# Side chain by side chain: a nanobody against a Hymenobacter protein

The target is the UPF0235 protein BEN49_17060 from Hymenobacter: MAILHLKAKPGSRTNQLLVGSGGAVTARLAAPAHDGQANAALQVLLAATFGLTKRDVTLLAGHTTPFKKVELAGLSDEDVVRVLAEL

The starting design is a nanobody (VHH): EVQLVESGGGLVQPGRSLTLSCAASGFTFSSYIMGWYRQAPGKQRELVAAIHGGAALYADSVKGRFTISRDNAKNSIYLQMNSLRPEDTALYYCAAAESFSFFDYWGQGTQVTVSS

Folding the sequences together gives this model.
């Protein structure tokens, strides 16, 4: 299983996962930042992006901050690099 | 003690090629994501390429021109830089991370200068 650190950006126009110029991963989310809505949207986005189910995406840290630590069950670090390379 | 030592930088004319090398020690090499970063004067450090296993990721500005590779037997990664341009001029750093999002270890850098 793999760990992904990212920055969530709620209140965006679309749901989109991006790799920035410094290698930082950003998730733009069309959901507001309150009542867990952005965190739920993040799980959906990551599940779709990595070919997982929602339960395979676990938020380990950052429930109330933009900086998220996420666990992706059933993926290796190589799998993460491969998927991010296609974005 | 983790050490990353870059080599192979130099001055080259536009359109030419260089190969950078990075020798790593002090960790289980095959288990780490390895990468190349670069920083030009007055600019932010940017990711050039990253590799883990057989999977590689490249910055858009270098796709098709640069190739990252790794040799686990030699604990080394390489950056083949073809069709060099003046905008590729930068200090190039080797980096290592346990997970993609944050590179924990950095080399001192090797300078690449592309000029007529």
């Amino acid at each position: 299983m793999a760990i992904l650190h990212l920055k969530a950006k709620p209140g965006s126009r679309t749901n989109q996962l991006l790799v920035g110029s410094g290698g930082a991963v950003t998730a733009r989310l069309a959901a507001p930042a309150h009542d867990g809505q952005a965190n739920a949207a993040l799980q959906v986005l990551l599940a779709a992006t990595f070919g997982l189910t929602k339960r395979d995406v676990t938020l380990l840290a950052g429930h109330t901050t933009p900086f998220k630590k996420v666990e992706l069950a059933g993926l290796s670090d190589e799998d993460v690099v491969r998927v991010l390379a296609e974005l | 003690e983790v050490q990353l030592v870059e080599s192979g930088g130099g001055l080259v004319q536009p359109g030419r090629s260089l190969t950078l090398s990075c020798a790593a020690s002090g960790f289980t090499f095959s288990s780490y994501i390895m990468g190349w970063y670069r920083q030009a004067p007055g600019k932010q450090r940017e990711l050039v390429a990253a590799i883990h296993g057989g999977a590689a990721l490249y910055a858009d500005s270098v796709k098709g021109r640069f190739t990252i590779s790794r040799d686990n037997a030699k604990n080394s990664i390489y950056l083949q830089m073809n069709s060099l341009r003046p905008e590729d001029t930068a200090l190039y750093y080797c980096a290592a991370a346990e997970s993609f999002s944050f590179f924990d270890y950095w080399g001192q850098g090797t300078q690449v200068t592309v000029s007529s």

The site spans a target helix running through Asp77 to Ala85, a loop at Ser21 and Gly22, and neighbouring strands. In the starting design, the nanobody's CDR2 loop lies against the helix, its framework meets the target loop, and Phe100 of CDR3 rests on the target's Val19, Val25 and Leu84. Numbering is sequential along each chain, with no antibody scheme applied.

Every structure and outcome here is computed, and none comes from a laboratory measurement.

## 1. H52N

With H52N in CDR2, the design ranks far worse than the start. His52 lies against the target's Asp77 and Glu78, whereas the asparagine variant cannot be placed reliably. The smaller amide may be a poor substitute for a ring covering this acidic patch, and histidine stays.

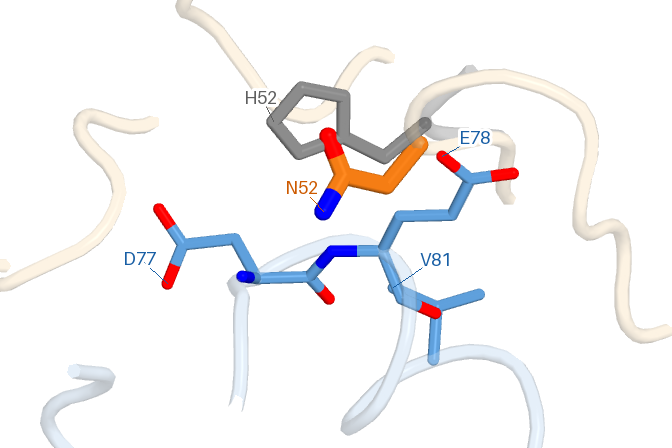
H52N laid onto the earlier design's pose, with the old side chain gray, the new one orange, and the target's Asp77, Glu78 and Val81 blue. Only one of the repeated predictions is pictured each time, with dashes for its possible hydrogen bonds; the discussion ignores those that don't recur across predictions.

## 2. S101G

S101G, in CDR3, is predicted to strengthen binding greatly. Serine and glycine both only graze the target's His5, but the binder's neighbouring Phe100 gains a backbone-to-backbone hydrogen bond with that histidine. Glycine has no side chain and unusual backbone freedom, which probably lets the loop settle against the target strand. This becomes the best design so far.

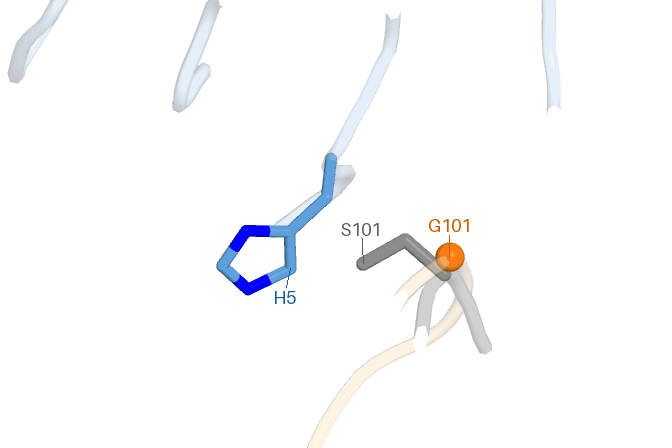
S101G beside the target's His5.

## 3. E98R

Reversing a CDR3 charge with E98R leaves the ranking about the same. Arginine could in principle pair with the target's Asp77, but like glutamate it hardly reaches it. The binder's Ile33 picks up contact with the target's Val81 to no clear benefit, and Glu98 remains.

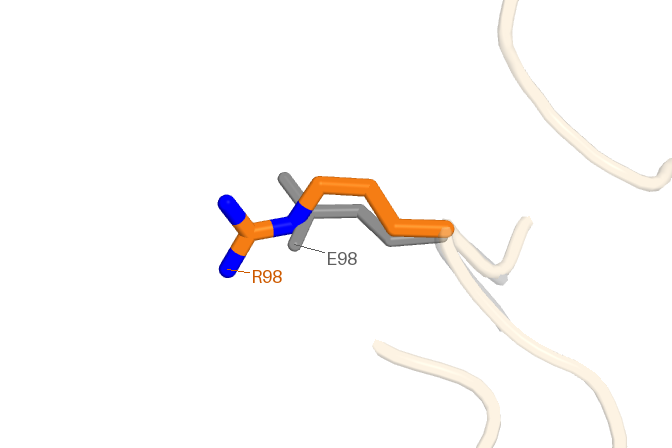
E98R, with no target residue close enough to draw.

## 4. S99I

The CDR3 variant S99I is expected to be a weaker binder than the best design so far. Ser99 sits against the target's Ile3 and hydrogen-bonds to His5. Isoleucine touches both, plus Leu4, but cannot make that bond, and the binder's Ile33 loses contact with the target's Asp77. The extra nonpolar contact apparently fails to repay these losses, so serine is kept.

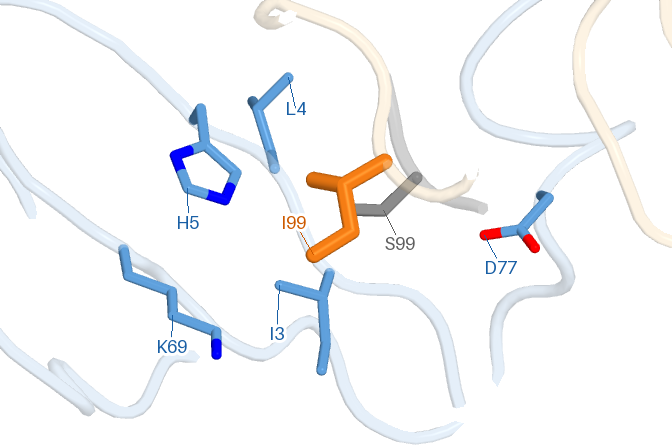
S99I among the target's Ile3, Leu4, His5, Lys69 and Asp77.

## 5. G53Y

G53Y, in CDR2, ranks worse and is set aside. Tyrosine leans on the target's Glu78, which glycine only brushes, and the binder's Leu57 gains contact with the target's Val81. However, the binder's Leu47 loses its backbone hydrogen bond to the target's Ser21 and its contact with Gly23, while binder Ile33 leaves target Asp77. The bulky ring may tilt the whole nanobody.

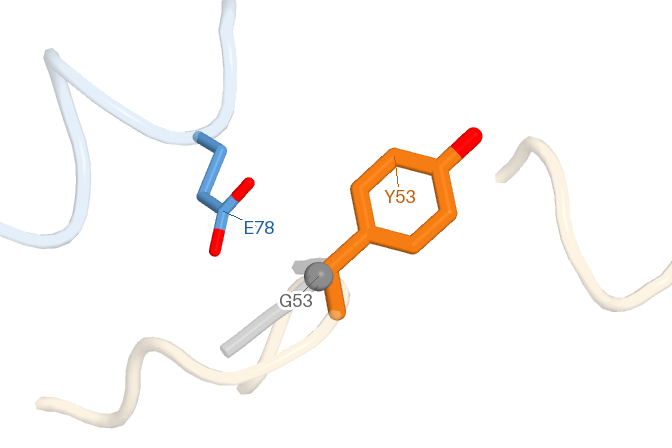
G53Y next to the target's Glu78.

## 6. L57Y

Predicted binding is essentially unchanged by L57Y in CDR2. Leucine touches the target's Leu84 and Ala85, while tyrosine touches Val19 and Ala85. The binder's Ile33 and Phe100 both reach the target's Val81, but Phe100 gives up the target's Leu4. It looks like an even trade, and leucine stays.

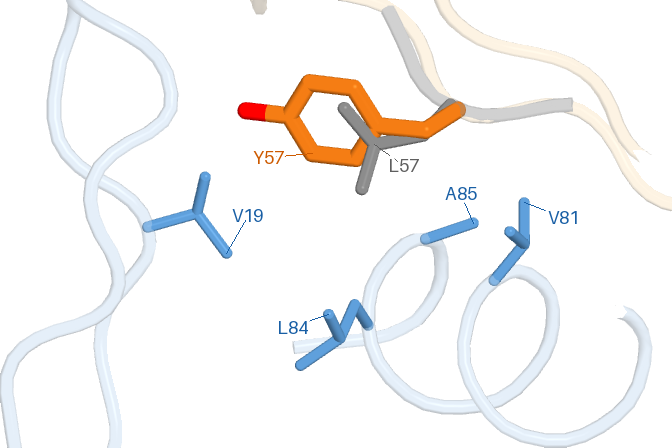
L57Y with the target's Val19, Val81, Leu84 and Ala85.

## 7. G53S

G53S ranks about level with the best design so far and is not carried forward. Serine makes fuller contact with the target's Glu78 than glycine does, without the losses seen with tyrosine. There seems to be room for a small side chain, though little reward.

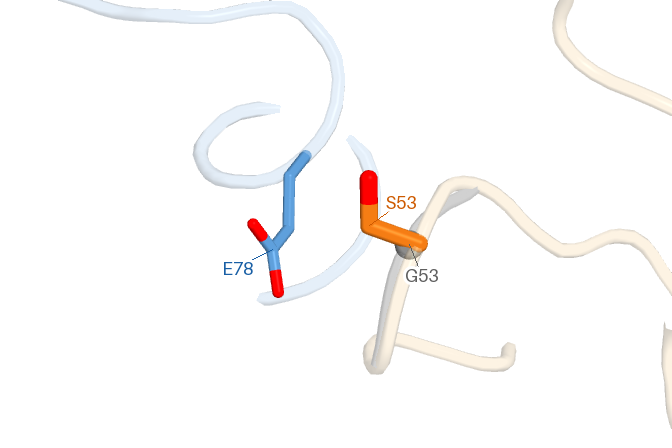
G53S beside the target's Glu78.

## 8. G54A

One residue along, G54A makes no real difference to predicted binding. This position hydrogen-bonds to the target's Glu78 through its backbone, and alanine preserves the bond, which may explain the tolerance. Glycine is retained.

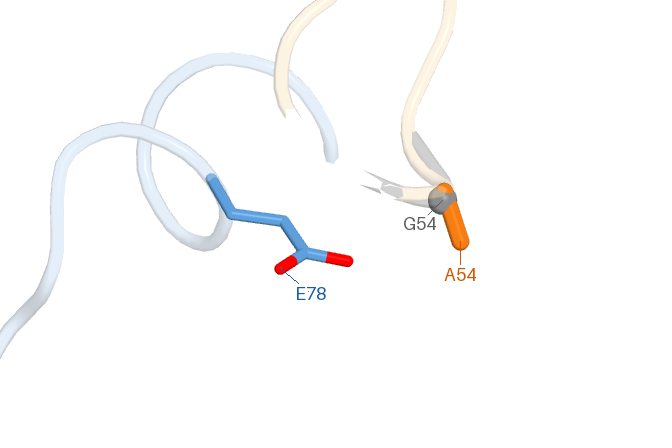
G54A and the target's Glu78.

## 9. F103W

F103W, in CDR3, is expected to give a stronger binder. Neither ring makes steady contact with the target. Elsewhere, the binder's Ile33 gains contact with the target's Val81, and framework Tyr37 recovers the contact with target Gly22 that it has in the starting design. The effect appears indirect, perhaps because the larger ring braces CDR3 against the framework. The best design so far now carries S101G and F103W.

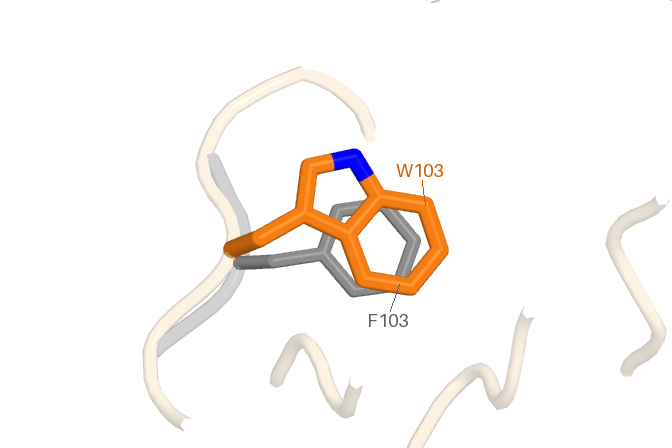
F103W, with no target residue near enough to show.

## 10. G101L

G101L is predicted to weaken binding sharply. Gly101 only skims the target's His5, yet with leucine there is no dependable model of the complex. Since even serine fares much worse than glycine, the loop probably lacks the space or geometry for a side chain here. Glycine stays.

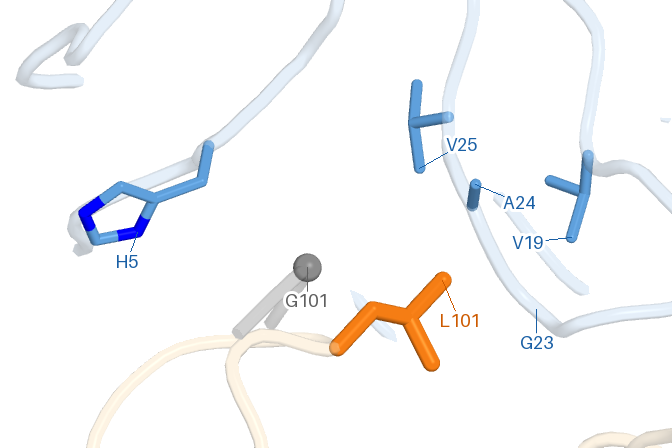
G101L with the target's His5, Val19, Gly23, Ala24 and Val25.

## 11. G53E

The G53E design ranks worse and is dropped. Where glycine scarcely meets the target's Glu78, glutamate lies against it, bringing two negative charges together. The binder's Tyr37 also stops nestling against the target's Gly22. Repulsion is a likely cause, and size may contribute, given that serine is tolerated and tyrosine is not.

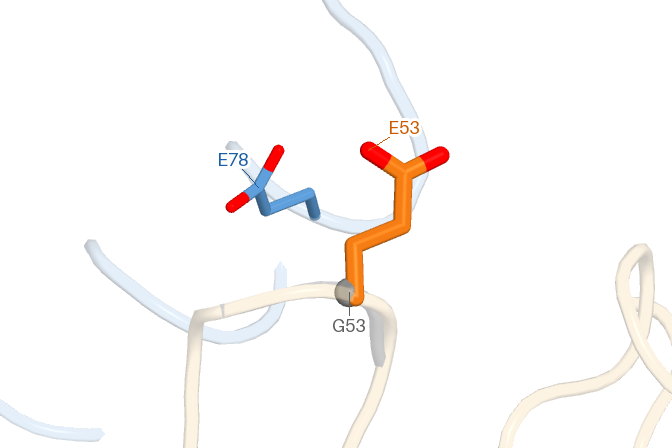
G53E alongside the target's Glu78.

## 12. S99L

S99L is expected to make a far weaker binder, so Ser99 remains. The variant has no trustworthy placement from which to read new contacts. Like isoleucine, leucine lacks the hydroxyl that can bond to the target's His5, but the contacts do not explain why its penalty is larger.

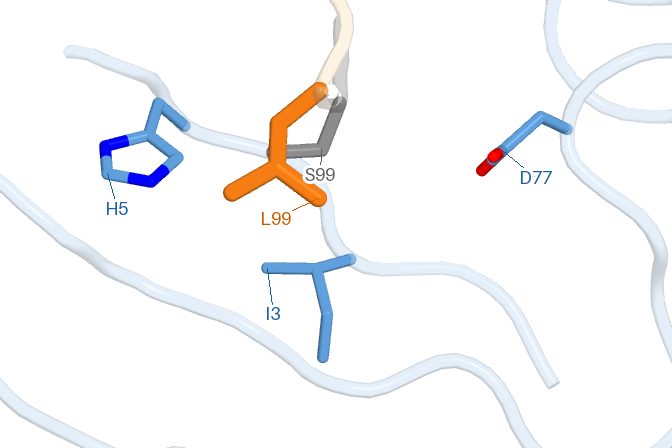
S99L near the target's Ile3, His5 and Asp77.

## 13. A55W

With A55W in CDR2, the design ranks far worse. Alanine fits against Glu78, Val81 and Arg82 on the target helix, and tryptophan loses Val81. Although the binder's His52 picks up that valine, its Ile33 and Tyr37 no longer sit snugly against the target's Asp77 and Gly22, respectively. The indole seems too large for this spot, and alanine is kept.

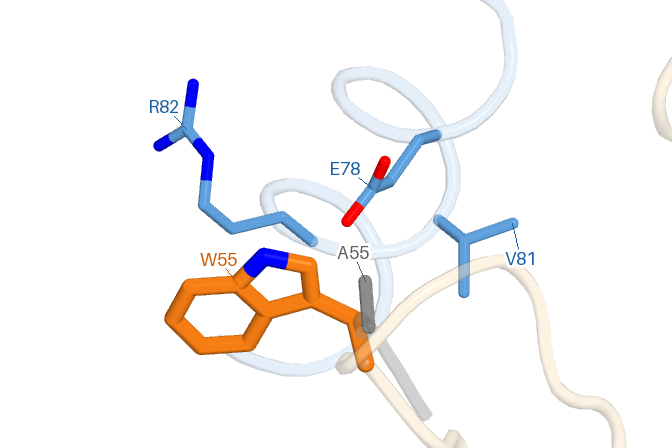
A55W with the target's Glu78, Val81 and Arg82.

## 14. G101Y

G101Y ranks far worse than the best design so far and is discarded. Glycine's light touch on the target's His5 gives way to a complex that cannot be modelled with confidence. This agrees with serine and leucine, suggesting that the value of this position lies in having no side chain.

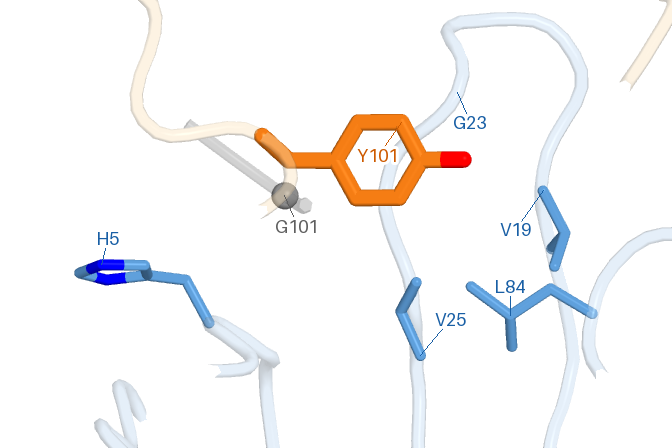
G101Y among the target's His5, Val19, Gly23, Val25 and Leu84.

## 15. F102R

F102R, in CDR3, is predicted to leave binding much as it is. Both side chains rest against the target's His5, so arginine's long chain and flat tip can apparently stand in for the ring. Phenylalanine stays.

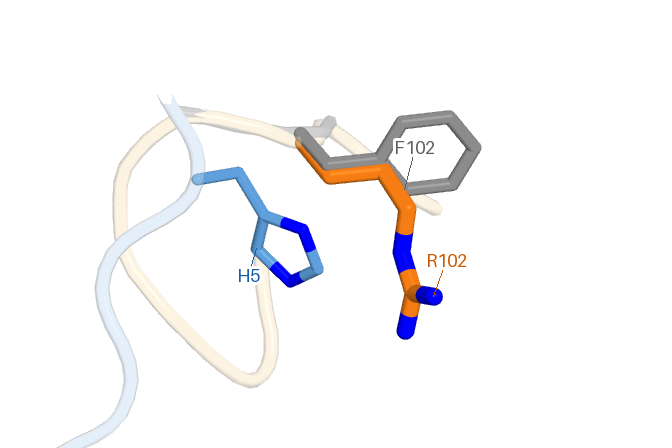
F102R beside the target's His5.

## 16. S99K

S99K is predicted to weaken binding and is not kept. Lysine holds on to the target's Ile3 and forms a salt bridge with Asp77, but the hydrogen bond to His5 disappears. The binder's Ile33 and Ala55 also lose contact with the target's Asp77 and Glu78, respectively. As with isoleucine and leucine, a larger residue seems unable to replace serine's compact polar fit.

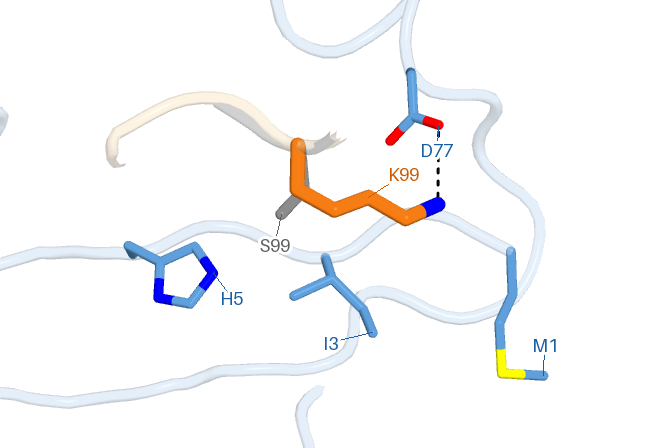
S99K with the target's Met1, Ile3, His5 and Asp77.

## The final design and what this target wants

The best design overall carries S101G and F103W, ranks far better than the start, and has a confidently predicted interface.

Its sequence is: EVQLVESGGGLVQPGRSLTLSCAASGFTFSSYIMGWYRQAPGKQRELVAAIHGGAALYADSVKGRFTISRDNAKNSIYLQMNSLRPEDTALYYCAAAESFGFWDYWGQGTQVTVSS

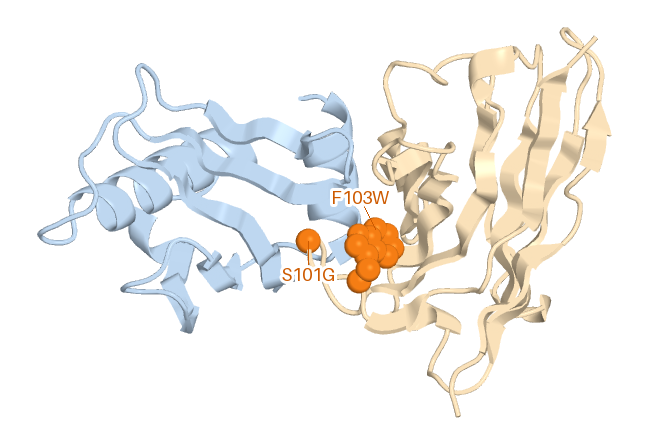
The whole final complex, with the target pale blue, the binder pale orange, and the S101G and F103W changes as orange spheres.

The predictions favor a CDR3 that hydrogen-bonds to the target's His5 through Ser99 and the backbone of Phe100. That phenylalanine also supplies a hydrophobic ring for the target's Leu4, Val25 and Leu84. In the binder, glycine is strongly preferred at 101, position 102 accepts phenylalanine or arginine, and tryptophan at 103 appears to help indirectly.

Along the target helix, they favor the binder's His52, glycine or serine at 53, glycine or alanine at 54, a small alanine at 55, and leucine or tyrosine at 57. The binder's Ile33 also meets the helix, while its Tyr37, Glu46 and Leu47 hold the target's Ser21 to Gly23.

The changes predicted to hurt are asparagine at 52, bulk at 53 or 55, a negative charge beside the target's Glu78, larger residues at 99, and every side chain tried at 101. Several variants gain a local contact yet rank worse as others slip away, so each mutation is best judged across the whole interface.